Mutations in a nanobody designed against a gelsolin-like protein

The target is a gelsolin-like domain-containing protein from a Candidatus Helarchaeota archaeon, possibly a single domain of it: MSEPKIYHVIKGKLVEIKSAIFANGDSYVVEDPNRKILWIWIGSKSTVDEKFAAAEITQSELIKEHREFEIKSIEEGNEPNEFLDLFGESIKFVEGDVHSLLKHRENK

The starting nanobody, numbered sequentially along its chain, is: QVQLVESGGGLVQAGGSLRLSCGASGTLDSFLFMGWYRQASGKQRELVASISQGGSTSYADSVKGRFTISRDNAKNTVYLQMNSLKPEDTAVYYCKAILAFPTDDNSYWGQGTQVTVSS

The predicted pose of the binder on its target:
Amino acid sequence: MSEPKIYHVIKGKLVEIKSAIFANGDSYVVEDPNRKILWIWIGSKSTVDEKFAAAEITQSELIKEHREFEIKSIEEGNEPNEFLDLFGESIKFVEGDVHSLLKHRENK
Amino acid sequence: QVQLVESGGGLVQAGGSLRLSCGASGTLDSFLFMGWYRQASGKQRELVASISQGGSTSYADSVKGRFTISRDNAKNTVYLQMNSLKPEDTAVYYCKAILAFPTDDNSYWGQGTQVTVSS
């Protein structure tokens, strides 16, 4: 059984992360191999540019390995049960964005 | 293969209104997102409005409250209603689409339509 993979969308790139912690200023891509869906989770405070870019990068970065997959977008707060079931109670939604997260990591 | 054709551009006085249309050769349900970009002379192209497959809309701060994106599935058309136009809205406006299915093609763009707002 394949586990879902989570990617953080950072400046036009997908960066794999291990924890389902979704910041409301950013977008994320989740591979759901059992349903054959690429979920694009869009934070409520992300810009219109970031929302559209997440969809573009999903197509450009993941298409070769996911030709049988469907791509679906999720607005924060409207998560389908199928998406939530991937993570159960481990999913967390937080305030913030990629700059805040990257700066904290670099300053450790 | 998807084709996008913009129309509705033109010359309008400041404070006026204009409606742009983006006609698609395929069904709108095939698109994950559609959006309107604009490019003013000497500037980078910027996304001003988007609409998702589910109908959710988003706007750049510079156009919120003045521009409205909408779709008509029966006509396979996405619209940009532009109200309270300002000279700084002068640009070539482009329609763009991203499919809800993986594809080898790059993003789909229209050829653009000129909007000129006179003071």
């Amino acid at each position: 059984m394949s586990e879902p993979k989570i990617y953080h969308v950072i400046k036009g790139k997908l960066v794999e992360i291990k924890s389902a912690i979704f910041a409301n200023g950013d977008s994320y891509v989740v591979e759901d191999p059992n349903r054959k869906i690429l979920w694009i989770w869009i934070g409520s405070k992300s810009t219109v540019d970031e929302k559209f870019a997440a969809a573009e990068i999903t197509q450009s970065e993941l298409i070769k390995e996911h030709r049988e997959f469907e791509i679906k977008s999720i607005e924060e707060g409207n998560e389908p049960n199928e998406f939530l079931d991937l993570f159960g109670e481990s999913i967390k939604f937080v305030e913030g964005d990629v700059h805040s997260l990257l700066k904290h990591r670099e300053n450790k | 293969q998807v084709q996008l054709v913009e129309s509705g551009g033109g010359l309008v006085q400041a404070g006026g209104s204009l409606r742009l249309s983006c006609g698609a050769s395929g069904t709108l349900d095939s698109f994950l997102f559609m959006g309107w970009y604009r490019q003013a002379s000497g500037k980078q192209r910027e996304l001003v409005a988007s609409i998702s497959q589910g109908g959710s809309t988003s706007y750049a701060d510079s156009v919120k409250g003045r521009f409205t994106i909408s779709r008509d599935n029966a006509k396979n058309t996405v619209y940009l209603q532009m109200n309270s136009l300002k000279p700084e809205d002068t640009a070539v406006y482009y329609c763009k689409a991203i499919l809800a299915f993986p594809t080898d093609d790059n993003s789909y763009w229209g050829q653009g339509t000129q909007v000129t707002v006179s003071s």

All structures and binding effects here are computed, not measured, and the predictions may be mistaken.

Round 1 makes L32F+F33D in CDR1, and predicted binding is weaker than for the starting design, which remains the reference. In that design, binder L32 rests against target A55, I71, K72 and S73, and binder F33 against target I42, F52, A55 and S73. The variant has no reliable pose. Enlarging one side chain could cause crowding, and the other becomes a charge on a largely nonpolar patch, but the two effects cannot be separated.

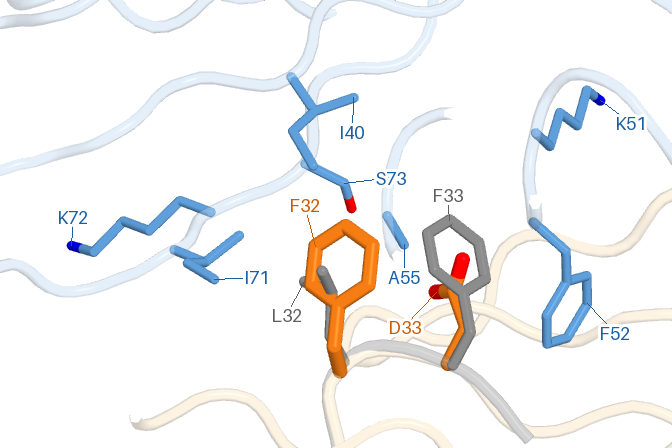
L32F+F33D near target F52, A55, I71 and S73, with old side chains in gray, new ones in orange and target residues in blue. The close-ups each come from a single predicted structure, whose polar contacts are dashed; the text goes by what most predictions agree on, which may be fewer bonds.

In round 2, A100Y in CDR3 is predicted to diminish binding and is dropped. Binder A100 forms a backbone-to-backbone hydrogen bond with I71, in a target strand. The tyrosine variant cannot be placed with confidence. Such pairing needs the two chains to lie close together, and a large ring may get in the way.

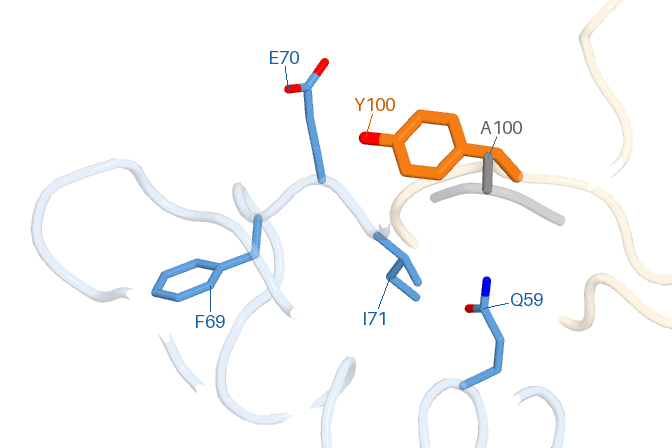
A100Y with target Q59, F69, E70 and I71.

Round 3 tests D104E in CDR3, which leaves predicted binding about the same and is not adopted. Binder D104 makes a salt bridge with R67 in a target loop, whereas the longer glutamate only grazes target I63 and R67. That salt bridge therefore seems to contribute little.

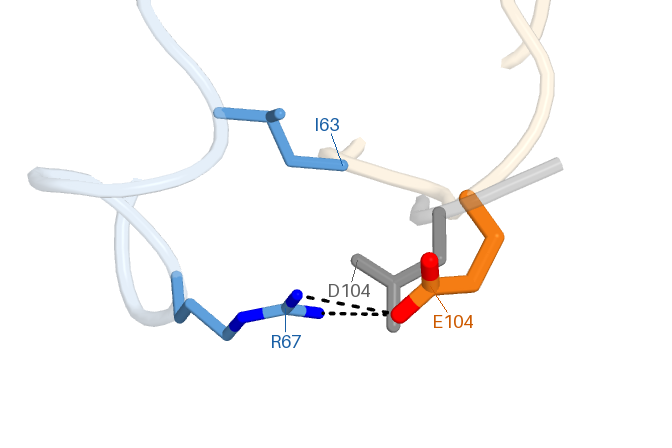
D104E beside target I63 and R67.

With I98R in round 4, the nanobody is less likely to bind, by the model, so isoleucine stays. This CDR3 residue lies against F52, A55 and E56 on a target helix. Arginine might in principle pair with target E56, but no dependable pose emerges. A long, charged side chain is probably a poor substitute for compact hydrophobic packing here.

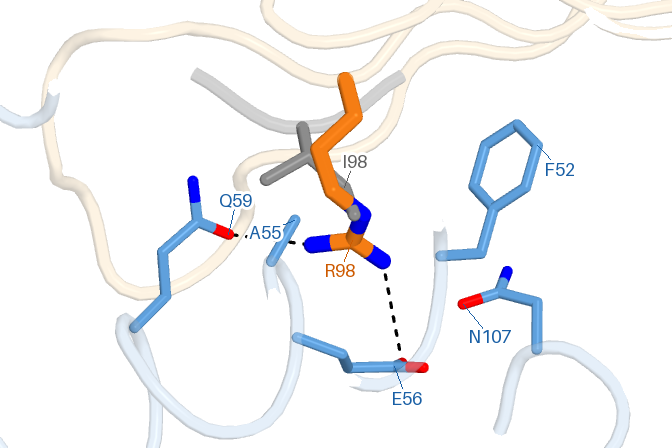
I98R with target F52, A55, E56 and Q59.

Round 5 introduces F33M, which is predicted to boost binding and gives a new reference. The binder's phenylalanine touches target I42, F52, A55 and S73, while methionine settles against target K51 and F52. Binder I98 also comes into contact with target Q59. Methionine keeps the position nonpolar, and its flexibility may let the binder sit more comfortably on the helix than a rigid ring allows.

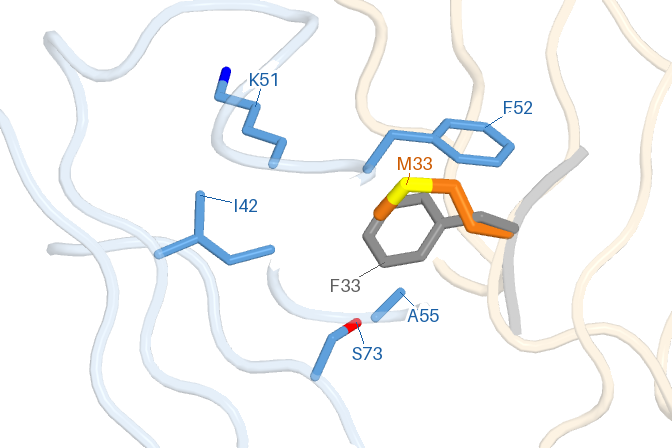
F33M among target I42, K51, F52, A55 and S73.

In round 6, S56I+K96H is predicted to destabilize the complex greatly, and neither mutation is kept. In the reference, binder S56 in CDR2 hydrogen-bonds to target E75, and binder K96 in CDR3 lies against target F52 while forming a salt bridge with target E56. The variant's placement is uncertain. Isoleucine has no hydroxyl, and histidine is shorter than lysine and mostly uncharged, so either could cost a polar interaction.

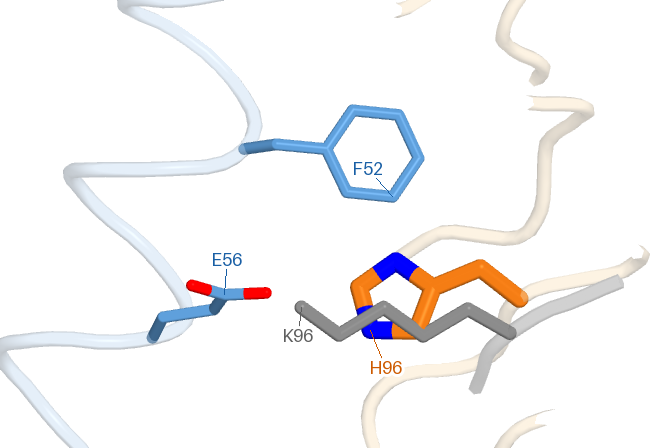
K96H, one of this round's mutations, with target F52 and E56.

The round 7 variant, F101I, is predicted to bind more weakly and is set aside. Binder F101 in CDR3 contacts target E70 and hydrogen-bonds through its backbone to target Q59. No trustworthy pose is available for isoleucine. Losing the flat ring, or branching close to the backbone, might disturb the loop's shape.

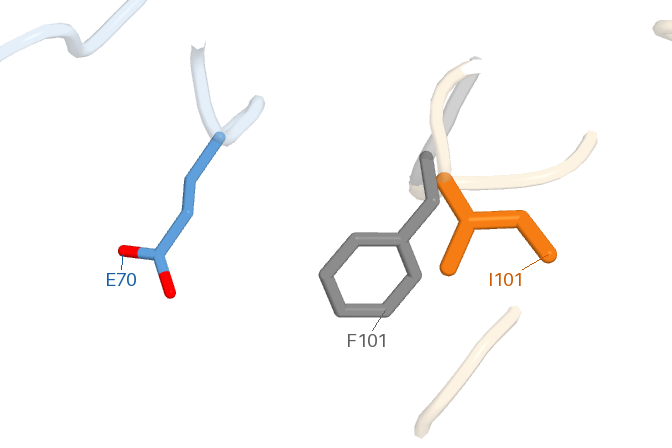
F101I next to target E70.

Round 8 makes P102Y in CDR3, and predicted binding is much stronger, so this variant becomes the reference. Proline contacts target I63 and R67, and tyrosine keeps both while extending to target K64. An aromatic ring can lie along isoleucine and the aliphatic stems of lysine and arginine, which plausibly explains the gain, although removing proline also frees the backbone. The gain comes despite binder M33 leaving target K51 and binder L99 losing its backbone hydrogen bond to target Q59.

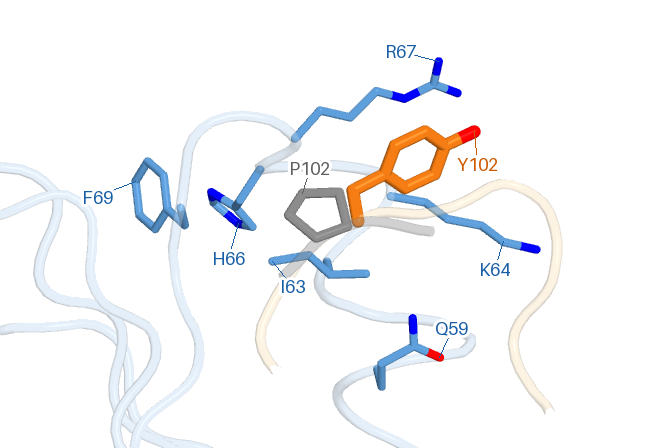
P102Y with target I63, K64 and R67.

In round 9, M34V+L99M is predicted to stabilize the complex, and both mutations are carried forward. Binder position 34 in CDR1 only brushes target F52, before and after. In CDR3, L99 has marginal contact with target Q59 and I71, whereas M99 restores the backbone hydrogen bond to Q59. Binder N106 gains contact with target Q59, and binder L32 loses target S73. Since neither new side chain packs appreciably on the target, the benefit may come from how the loops are held, and it cannot be assigned to either mutation.

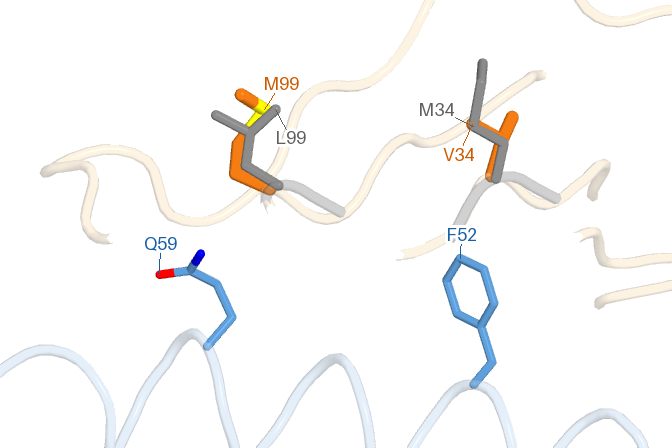
M34V+L99M with target F52 and Q59.

Round 10 tests L32F alone, which is predicted to diminish binding sharply and is discarded. Binder L32 now sits against target A55, I71 and K72, where the helix meets a strand. Phenylalanine retains these contacts and adds target I40 and S73. Touching more of the target evidently need not help, and the ring may fit this space poorly.

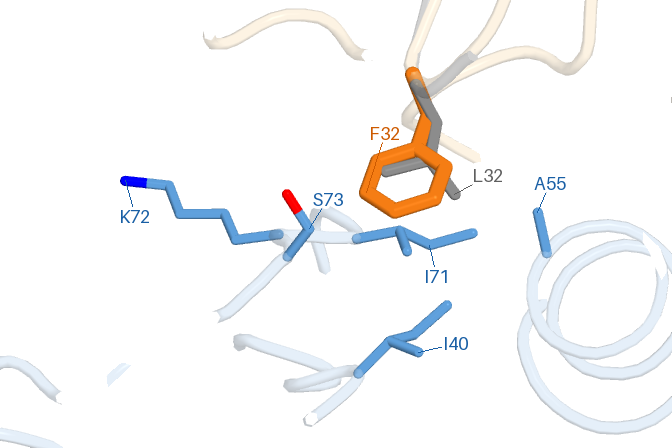
L32F among target I40, A55, I71, K72 and S73.

With L32W in round 11, predicted binding is far weaker, and the reference is unchanged. Tryptophan reaches the same target residues as phenylalanine, while binder S58 loses contact with target K51. That distant change suggests that the bulky ring shifts the binder on the target.

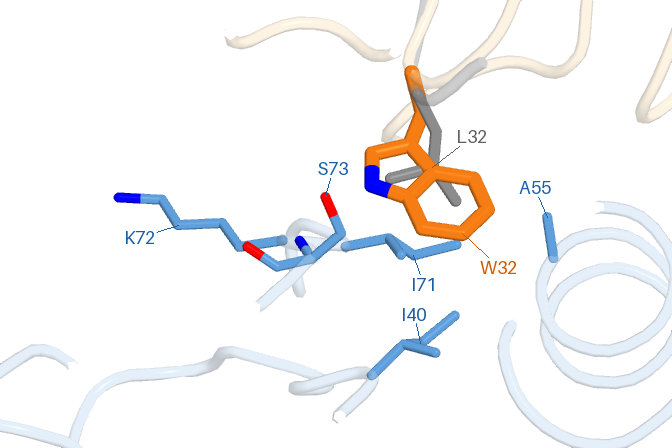
L32W with target I40, A55, I71, K72 and S73.

Round 12 tries L32P, which makes the nanobody much less likely to bind, by the model, and is not retained. Proline keeps target I71 and gains a backbone hydrogen bond to target S73, but gives up target A55 and K72. Binder S58 gains a hydrogen bond to target K51 and binder M99 packs against target Q59, while binder F101 loses its backbone bond to Q59. The new interactions apparently cannot replace leucine's fit, and proline may also distort CDR1.

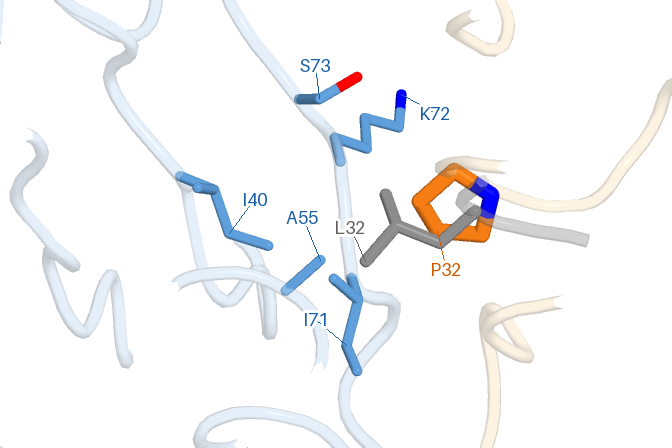
L32P near target A55, I71, K72 and S73.

In round 13, M33F+Y102P restores two starting residues and is predicted to bind far more weakly, so M33 and Y102 stay. Binder F33 trades target K51 for I42 and S73, and binder P102 no longer reaches target K64. Binder N106 also leaves target Q59. New contacts from binder L32 to target S73, and hydrogen bonds from binder S58 to target K51 and binder T103 to target Q59, do not compensate. The result agrees with rounds 5 and 8, though it does not apportion the loss.

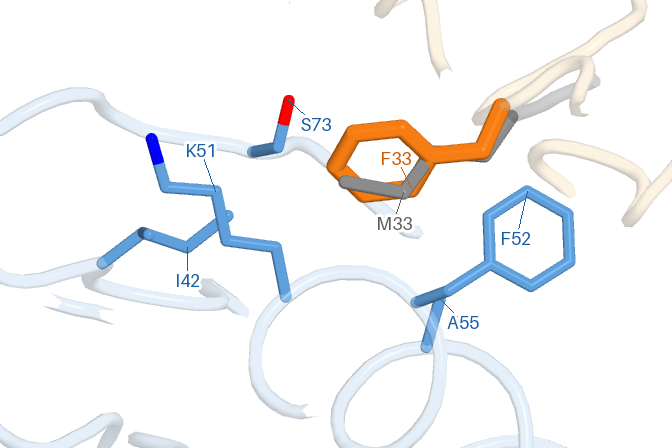
M33F, one of this round's mutations, with target I42, K51, F52, A55 and S73.

Round 14 places S58I in CDR2, where it is predicted to destabilize the complex severely and is rejected. Binder S58 contacts V48 and K51 on the target helix, and isoleucine adds target T47. The contacts alone do not explain the loss. A small polar residue may simply suit the space beside the lysine better than a branched hydrophobic one.

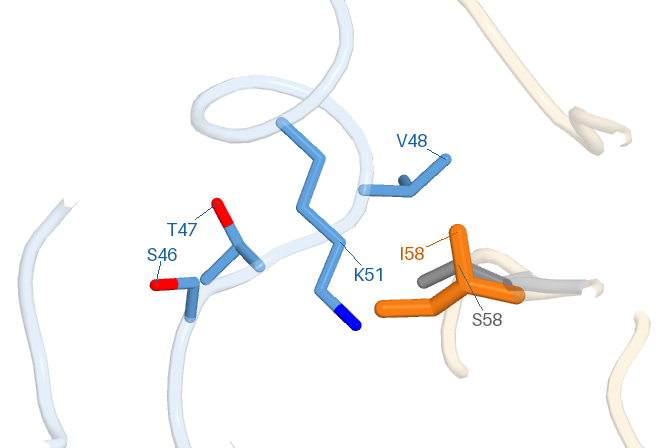
S58I with target T47, V48 and K51.

For L32M in round 15, predicted binding is weaker, and leucine is kept. Methionine holds target A55 and I71 but exchanges target K72 for I40. The penalty is smaller than with phenylalanine, tryptophan or proline, consistent with a site that prefers an aliphatic side chain of leucine's size and shape.

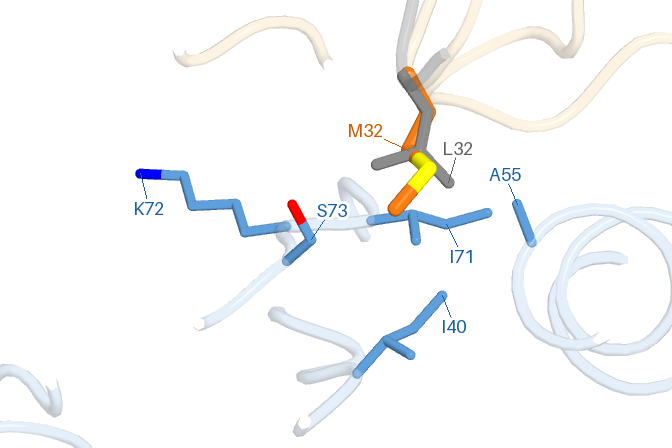
L32M among target I40, A55, I71 and K72.

Round 16 makes N106D in CDR3, with essentially no change in predicted binding, and the reference stands. Asparagine contacts target Q59 and S60, and aspartate only S60. Binder M99 swaps its backbone hydrogen bond to target Q59 for a packing contact, while binder T103 gains a hydrogen bond to Q59. These changes may offset one another, and the added charge brings no evident benefit.

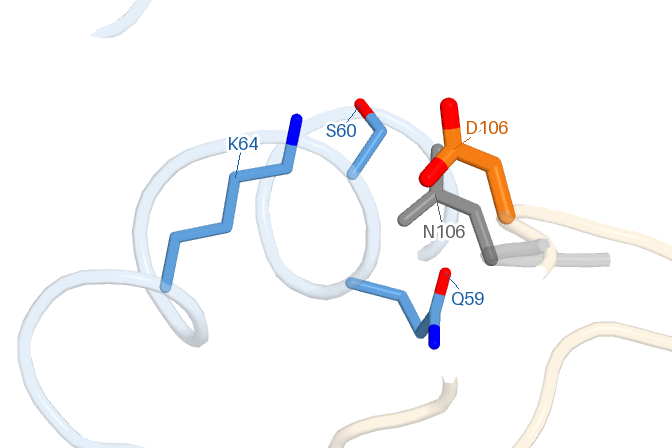
N106D with target Q59, S60 and K64.

In round 17, F101P+Y102S is predicted to diminish binding greatly and is not carried forward. In the reference, binder F101 makes a backbone hydrogen bond to target Q59, and binder Y102 covers target I63, K64 and R67. The variant has no well-defined pose. Proline restricts the backbone and serine is too small to cover that patch, so either could be responsible.

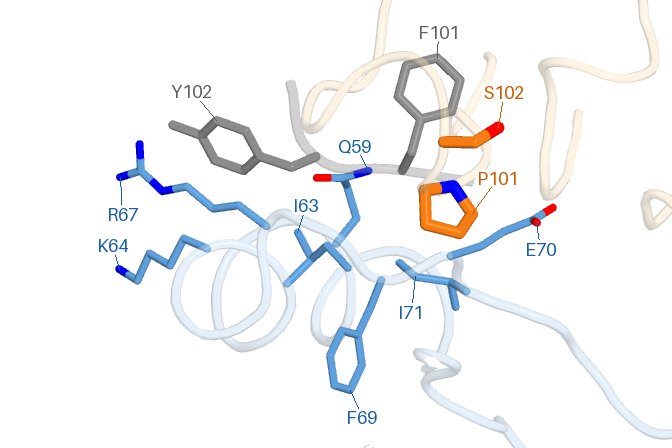
F101P+Y102S, overlaid on the reference pose, with target Q59, I63, K64, R67 and E70.

The best design overall is the round 9 variant, F33M+M34V+L99M+P102Y, which has a confidently modelled interface and is predicted to bind far more tightly than the starting nanobody: QVQLVESGGGLVQAGGSLRLSCGASGTLDSFLMVGWYRQASGKQRELVASISQGGSTSYADSVKGRFTISRDNAKNTVYLQMNSLKPEDTAVYYCKAIMAFYTDDNSYWGQGTQVTVSS

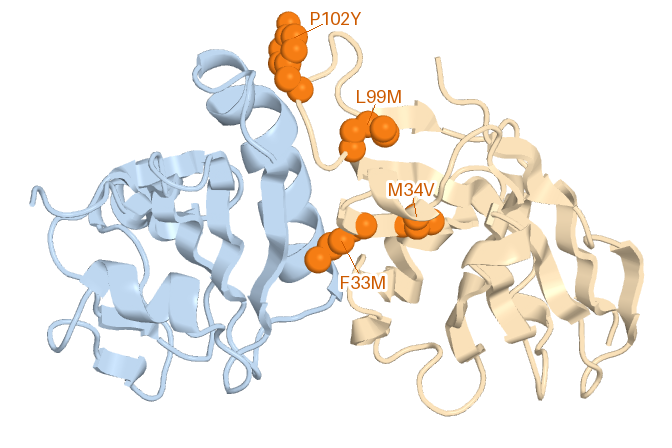
The whole final complex, with the target in pale blue, the binder in pale orange and side chains that differ from the start as orange spheres.

The predictions favor a binder that covers the target's helical face around F52 and A55 with moderately sized nonpolar side chains. These are leucine at binder position 32, methionine at 33 and isoleucine at 98, with framework Y37 and L47 and CDR2 S50 also meeting target F52. Tyrosine at binder position 102, against target I63, K64 and R67, gives the largest predicted gain from a single mutation. The favored design also keeps small residues at binder A100, which pairs with the backbone of target I71, and at S58, beside target V48 and K51. It retains binder F101 and the jointly introduced V34 and M99, with the backbones of M99 and F101 bonding to target Q59. Binder S56 and K96 supply polar partners for target E75 and E56, respectively, although they are tested only together.

The predictions disfavor aromatic rings, proline or methionine at binder position 32, arginine at 98, tyrosine at 100, and isoleucine at 58 or 101, while the conservative changes at 104 and 106 make little difference. On this target, the modelled fit of a side chain appears to matter more than how much of the surface it touches.